The binder covers a stretch of the bacterial protein TusB where an exposed β-strand edge runs between a cluster of loops and a helix. The loops offer backbone groups for hydrogen bonding, while strands and helix together present a hydrophobic patch bordered by charged side chains. The binder is a nanobody, and residues are numbered sequentially along each chain rather than by an antibody scheme.

Target sequence: MLHIIKTVSALEDAMPLCSEQDDILLIEDAVYAANSQHNAFSHLKNRSVFVLESDAQARGIANRISPSLTIVNYSGFVELTAKQDKSLTWD

Starting binder: QVQLQESGGGLVQAGGSLRLSCTTSGFNIRSADMSWFRQAPGEEREFVGEIRVIGGSTRYADSVKGRFTISRDNAKNTFYLQMNSLKTEDTAVYYCARGRYGIADSYSEELYRPWGQGTQVTVSS

A model of the two together, with the target as the first chain:
């Protein structure tokens, strides 16, 4: 299952329903949680996490994304969302 | 910190086989494209093959296609390169590398980091 997260607060709401087998995609303001110094980053440890590059670039934090996370461009975003049987969007 | 460590290299006769391992830590390999590169003395580093995060598809350089196989064990955070029917031309230091940009179409060395230290494979005739 794919969890598409749009805000930092939505990440916190999603985590109780996110299994180890699920993928997490951070878009929009949720990309701020991708910085290892952000309070919410602890939710992402040991998880399969993707961060949309264009949203991180737009917010000036692309160079602060934790090396433990994977960055996807728009093509990768489309492929990731198209291959899932189920996805939930959190905002 | 993200770390990669190659192992399994050695001396082998032509026609023989080796399996290389790339043990990783600091990231989840379920969300990373992973690649093998090699470099012979005096040559540029050359792409060997990759396994993509989405779909799990593999692709290989023409020079190794049909002889080399990439696989992974997500529970061990480990990637493998099975090398069969080895030739003297396969002699090189082999490196594993993580693609920082998942689902990337480019094999530029600038997109692959960190690199491991490498493991030497020597194929004798």
């Amino acid at each position: 299952m794919l969890h598409i997260i749009k805000t930092v607060s939505a990440l916190e709401d999603a985590m109780p329903l996110c299994s180890e087998q699920d993928d997490i995609l951070l878009i929009e303001d949720a990309v701020y949680a991708a910085n290892s110094q952000h309070n919410a980053f602890s939710h992402l440890k040991n998880r399969s996490v993707f961060v949309l590059e264009s949203d991180a670039q737009a917010r000036g934090i692309a160079n602060r994304i934790s090396p433990s996370l994977t960055i996807v461009n728009y093509s990768g975003f489309v492929e990731l969302t198209a291959k899932q049987d189920k996805s939930l969007t959190w905002d | 910190q993200v770390q990669l460590q190659e192992s399994g290299g050695g001396l082998v006769q032509a026609g023989g086989s080796l399996r290389l391992s790339c043990t990783t830590s600091g990231f989840n390999i379920r969300s990373a494209d992973m690649s093998w590169f090699r470099q012979a003395p005096g040559e540029e580093r050359e792409f060997v093959g990759e396994i993509r995060v989405i779909g799990g598809s593999t692709r290989y350089a023409d020079s190794v296609k049909g002889r080399f196989t990439i696989s992974r064990d997500n529970a061990k955070n480990t990637f493998y390169l099975q090398m069969n029917s080895l030739k003297t031309e396969d002699t090189a230091v082999y490196y594993c590398a993580r693609g920082r940009y998942g689902i990337a179409d480019s094999y530029s060395e600038e997109l692959y980091r960190p690199w491991g230290q490498g493991t030497q494979v020597t194929v004798s005739s």

At the start, the binder's CDR1 lies across the target's loops, CDR2 reaches the target's F50 and E79, and CDR3 pairs with the strand at the target's I71. Every structure and every verdict on binding here comes from computation, not experiment.

## Round 1: F27Q

The binder's F27, in CDR1, rests against the target's S68, and F27Q trades its ring for a flexible amide. The model suggests that this leaves affinity lower than before. The variant cannot be placed reliably on the target, so contacts offer no explanation.

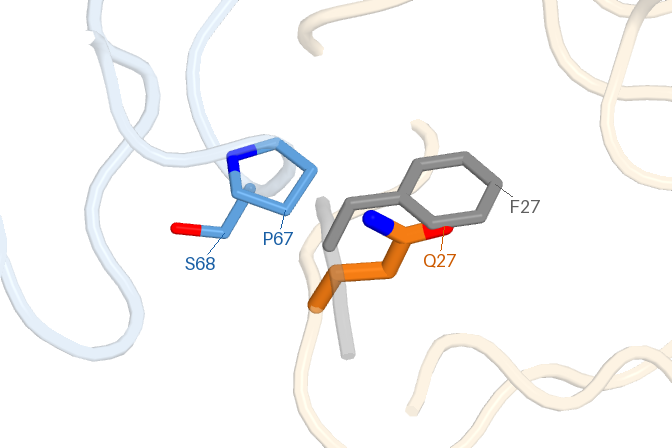
F27Q, with the old side chain in gray, the new one in orange and the target's P67 and S68 in blue. Throughout, dashed lines are the polar contacts of just the one model drawn; the text goes by what most predictions agree on, which may be fewer bonds.

## Round 2: F27R

F27R replaces the same ring, beside the target's S68, with a long cation. The variant is predicted to bind less strongly than the running best, still the starting design. Its pose is also uncertain, but the two results hint that long, flexible polar side chains suit this position poorly.

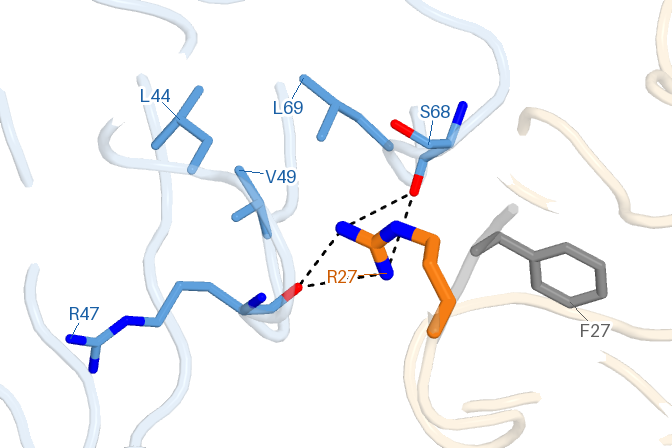
F27R with the target's R47, V49, S68 and L69.

## Round 3: R98N

R98N shortens a CDR3 arginine that hydrogen-bonds to the target's backbone at P67 and L69. Predicted binding is impaired, and no dependable pose emerges. Asparagine can donate hydrogen bonds too, but probably lacks the reach.

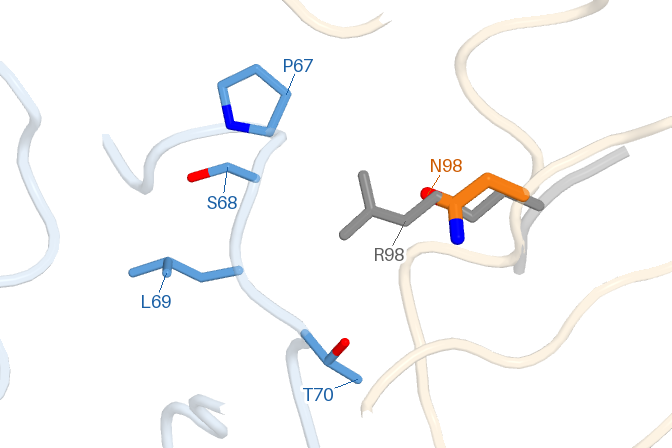
R98N with the target's P67, S68, L69 and T70.

## Round 4: Y101I

Y101I puts a branched aliphatic group in place of a CDR3 tyrosine lying against the target's E53 and I71. Judged against the running best, it confers essentially no change in predicted binding, and it is not kept. Isoleucine only grazes the target's I71, V72 and E79. The binder's R100 and G102 lose their backbone pairing with the target's I71, while its R30 gains a hydrogen bond to the target's D22 backbone, perhaps compensating in part.

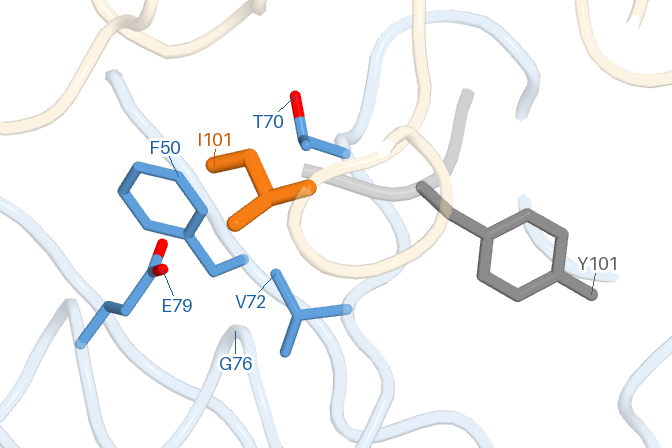
Y101I, with the old binder laid onto the new pose, near the target's F50, V72 and E79.

## Round 5: G102L and R113D

G102L adds a side chain where the binder's backbone pairs with the target's I71. R113D reverses a CDR3 charge that has no lasting contact with the target. With both, the binder is predicted to rank far above the running best, and the pair is carried forward.

L102 keeps the backbone bond and now lies against the target's F50 and V72, while D113 stays out of the interface. Burial of hydrophobic surface by leucine is the likeliest reason, although this round cannot separate the two edits.

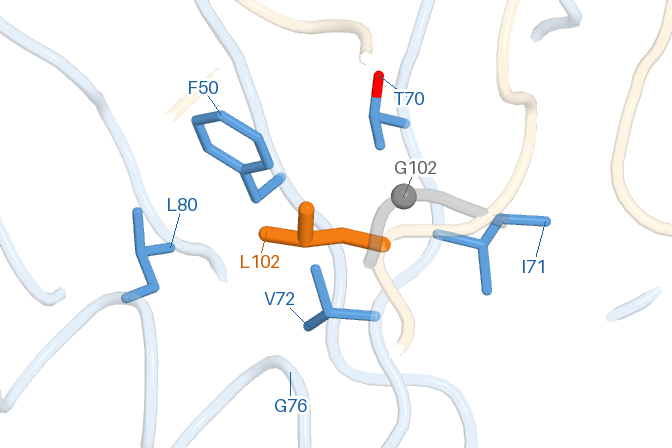
G102L among the target's F50, I71, V72 and L80.

## Round 6: G26A and N28Q

G26A adds a methyl to a CDR1 glycine that brushes the target's S68. N28Q lengthens a residue that bonds to the target's N46 backbone and touches its R47 and S48. The model suggests that these edits leave affinity far lower than before. Both new residues keep the old contacts, and although the binder's S31 loses a hydrogen bond to the target's T70, its R98 gains others. The contacts do not explain so large a drop.

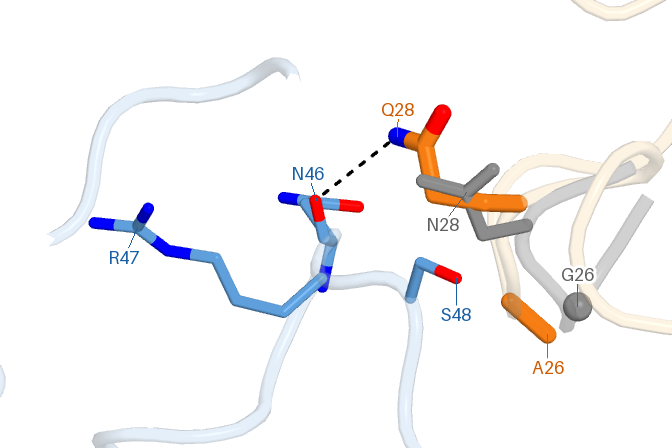
G26A and N28Q with the target's N46, R47 and S48.

## Round 7: S106G

S106G removes a CDR3 side chain with no persistent partner on the target. The variant is expected to bind about as strongly as the running best, and serine stays. Glycine finds no partner either, which plausibly accounts for the indifference.

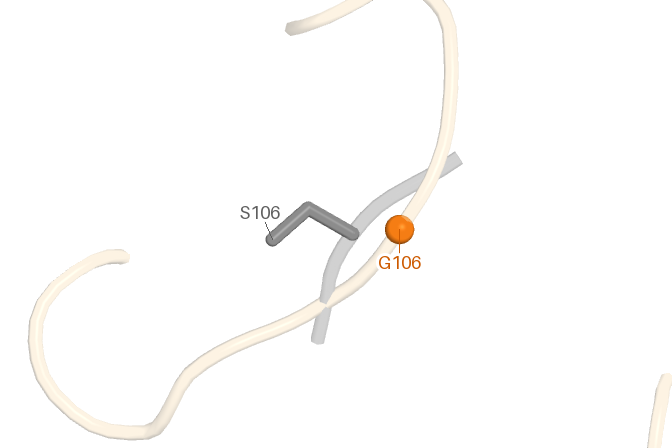
S106G, with no target residue near enough to be drawn.

## Round 8: L102N

L102N swaps the leucine touching the target's F50 and V72 for a polar residue of similar size. Modelled binding is impaired. The backbone bond to the target's I71 survives but the side-chain packing disappears, suggesting that this patch rewards nonpolar character and that bulk alone is insufficient.

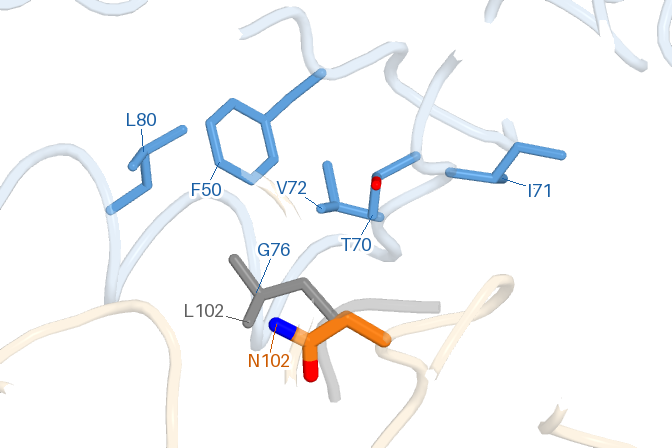
L102N among the target's F50, I71, V72 and L80.

## Round 9: R100Y

R100Y replaces a CDR3 arginine that bonds to the target's backbone at I65, S66 and L69 and leans on its P67 and I71. Against the running best, the edit confers diminished predicted binding. Tyrosine retains only the main-chain pairing with I71, and new hydrogen bonds from the binder's Y101 and L102 apparently fall short of compensating. A guanidinium group can serve several loop carbonyls at once, as a phenol cannot.

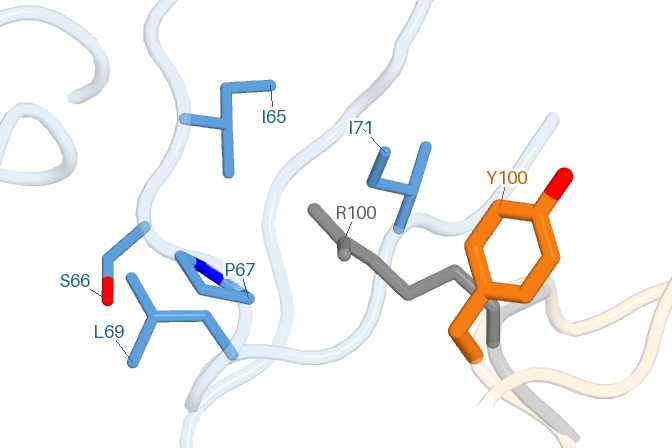
R100Y with the target's I65, S66, P67, L69 and I71.

## Round 10: R98T

R98T puts a short, branched residue where arginine now bonds to the target's P67 backbone. With it, the binder is predicted to rank far below the running best. No trustworthy pose is obtained, though lost reach would fit both this result and R98N.

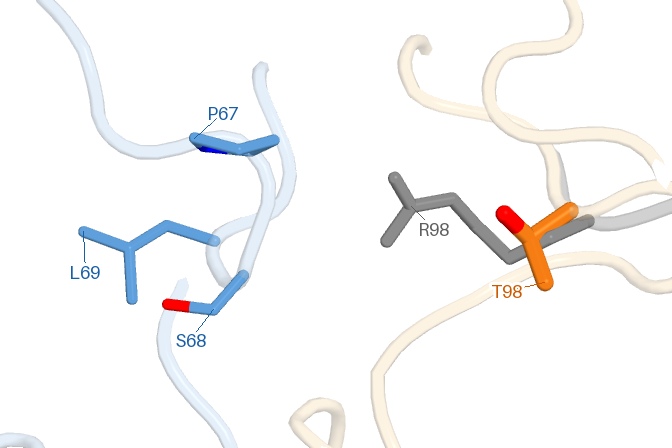
R98T with the target's P67, S68 and L69.

## Round 11: I103S

I103S exchanges a CDR3 isoleucine, currently against the target's N73, for a small hydroxyl-bearing residue. The model suggests that this leaves affinity higher than before, and the variant becomes the running best.

S103 hydrogen-bonds to the target's N73 and S75. Its neighbours follow, with the binder's L102 backbone bonding to N73 and its A104 backbone to S75. A small polar residue probably lets the loop settle closer to this polar rim of the hydrophobic patch.

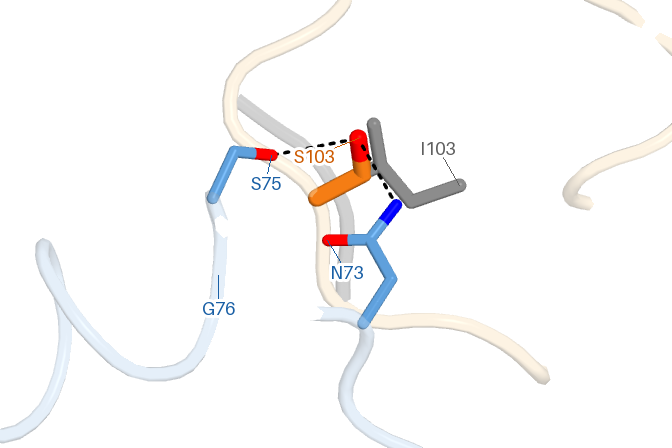
I103S with the target's N73, S75 and G76.

## Round 12: L102F and A104I

L102F enlarges the residue touching the target's F50, V72 and L80, and A104I enlarges the one against its S75. In the prediction, this variant seems to bind less strongly than the running best. F102 reaches the target's G76 and E79 but gives up V72 and the backbone bond to N73, while I104 loses S75 and merely skims N73. Extra bulk may displace the loop, with either edit potentially responsible.

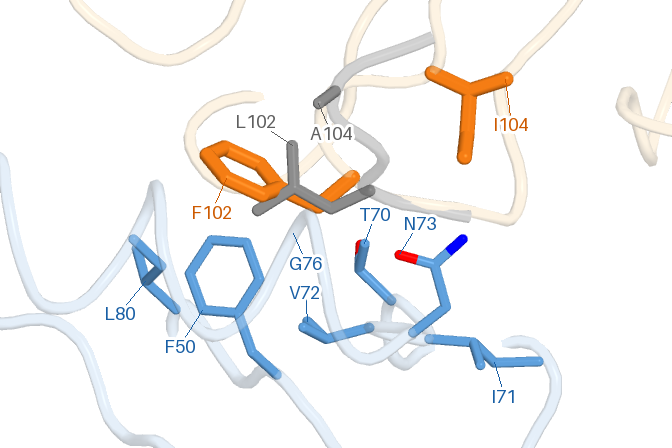
L102F and A104I with the target's F50, V72, N73, G76 and L80.

## Round 13: F27T and N28P

F27T replaces the ring on the target's S68. N28P replaces the amide that bonds to the target's N46 backbone and touches its R47 and S48. Predicted binding is improved, and both edits join the running best.

T27 still touches S68 and adds a hydrogen bond to its backbone, as does the binder's R98. P28 forgoes the bond to N46 but lies along the target's N46, R47 and S48. Threonine holds its polar group close to the main chain, unlike glutamine or arginine, and proline may stiffen CDR1, but neither edit is tested alone.

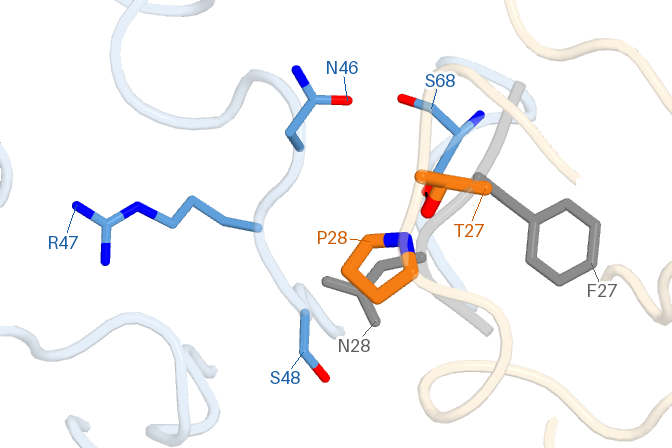
F27T and N28P with the target's N46, R47, S48 and S68.

## Round 14: G26L and P28D

G26L adds bulk where glycine lightly meets the target's N46 and S68, and P28D puts an acid in place of the proline on its N46, R47 and S48. With these edits, the binder is expected to rank below the running best. L26 gains no firm contact, D28 loses N46, and the binder's R30 lets go of the target's Q21. Replacing glycine, proline or both may alter the shape of CDR1.

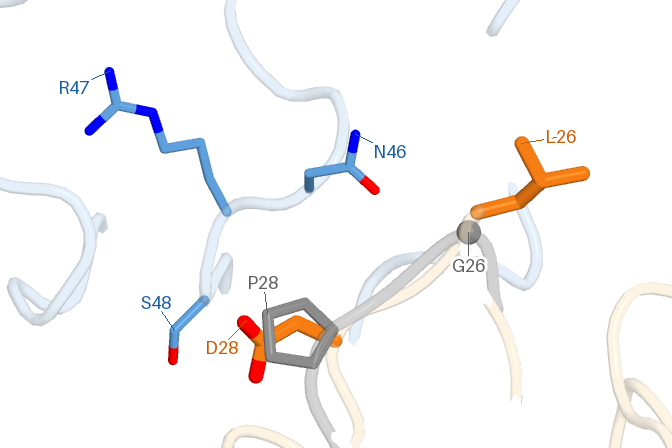
G26L and P28D with the target's N46, R47 and S48.

## Round 15: S31T and Y101L

S31T adds a methyl to a CDR1 serine that touches the target's S48 and bonds through its backbone to T70. Y101L replaces the ring against the target's I71. Compared with the running best, the pair confers diminished computed binding. Both residues keep those contacts, with T31 adding the target's F50 and L101 its V72. The binder's R98 and R100 each lose some hold on the target's loop, however, which may outweigh the added packing.

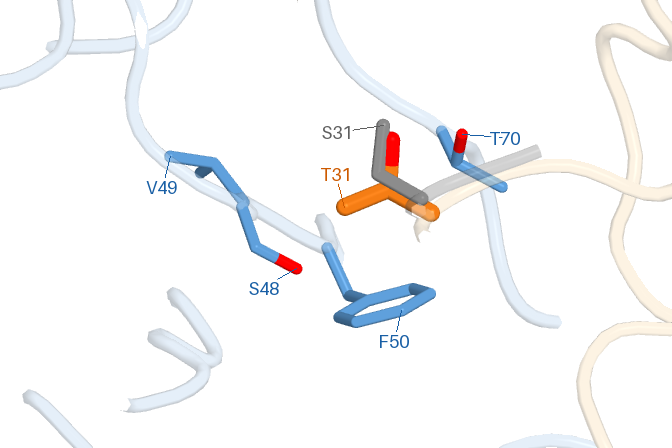
S31T with the target's S48, V49, F50 and T70.

## Round 16: L102Y

L102Y introduces a phenol where leucine now nestles among the target's T70, V72, G76 and L80. The modelled binder ranks far below the running best. Tyrosine hydrogen-bonds to the target's E79 but leaves T70, V72 and L80, and the binder's R98 loses its bonds to the target's P67 and S68. The ring is probably too long for the space that leucine fills.

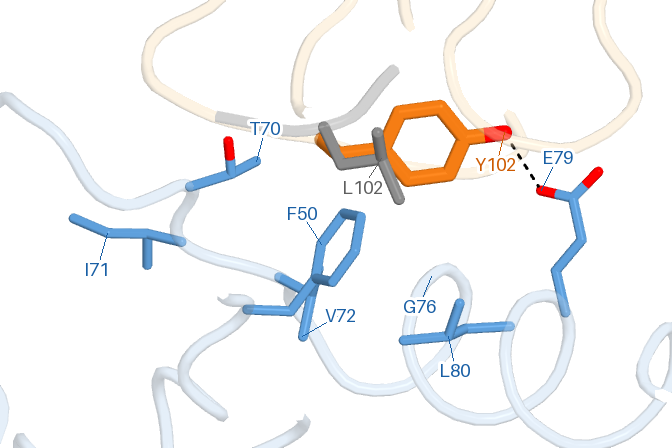
L102Y among the target's T70, V72, G76, E79 and L80.

## Round 17: R98S and Y101L

R98S truncates the arginine now bonded to the target's P67, S68, L69 and T70, while Y101L again replaces the tyrosine on its I71. The model suggests that the pair leaves affinity far lower than before. S98 has no stable partner, although L101 spreads over the target's I71, V72 and N73. The edits are not isolated here, but the earlier substitutions at position 98 point to the missing arginine as the likely main cause.

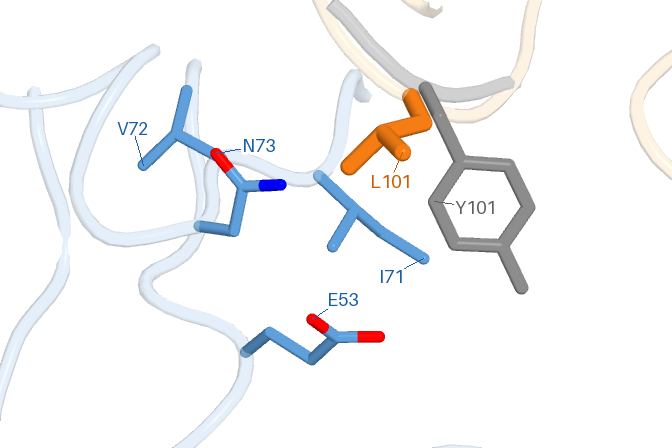
Y101L with the target's E53, I71, V72 and N73.

## The overall best

The best design comes from round 13 and carries F27T, N28P, G102L, I103S and R113D. It is predicted to bind far better than the start, with a confidently modelled interface.

Final binder: QVQLQESGGGLVQAGGSLRLSCTTSGTPIRSADMSWFRQAPGEEREFVGEIRVIGGSTRYADSVKGRFTISRDNAKNTFYLQMNSLKTEDTAVYYCARGRYLSADSYSEELYDPWGQGTQVTVSS

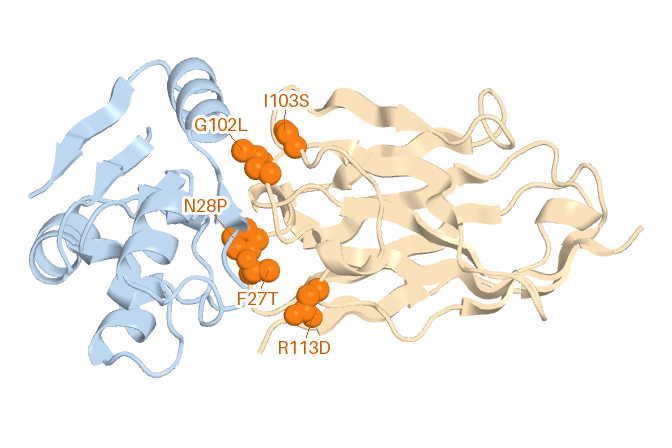
The whole final complex, with the target pale blue, the binder pale orange and the side chains that differ from the start as orange spheres.

## What TusB wants from a binder

The predictions favor a CDR3 that pairs its backbone with the target's I71 and places a medium-sized aliphatic residue, L102, on the patch around the target's V72 and L80. They favor the binder's arginines at 98 and 100, which reach backbone carbonyls in the target's loop from I65 to L69. Serine is preferred to isoleucine at binder position 103, although its hydrogen bonds do not persist in the final model. In CDR1, the favored combination is T27 with P28, while the unedited R30 forms a salt bridge with the target's D23.

In the binder, the predictions argue against shortening R98, tyrosine at 100, a polar amide or aromatic ring at 102, and long polar residues at 27. Replacing G26, S31 or A104 also looks unfavorable, though only from paired edits, and aliphatic replacements for Y101 bring no gain. Added packing appears most useful when it leaves the hydrogen bonds to the target's backbone largely intact.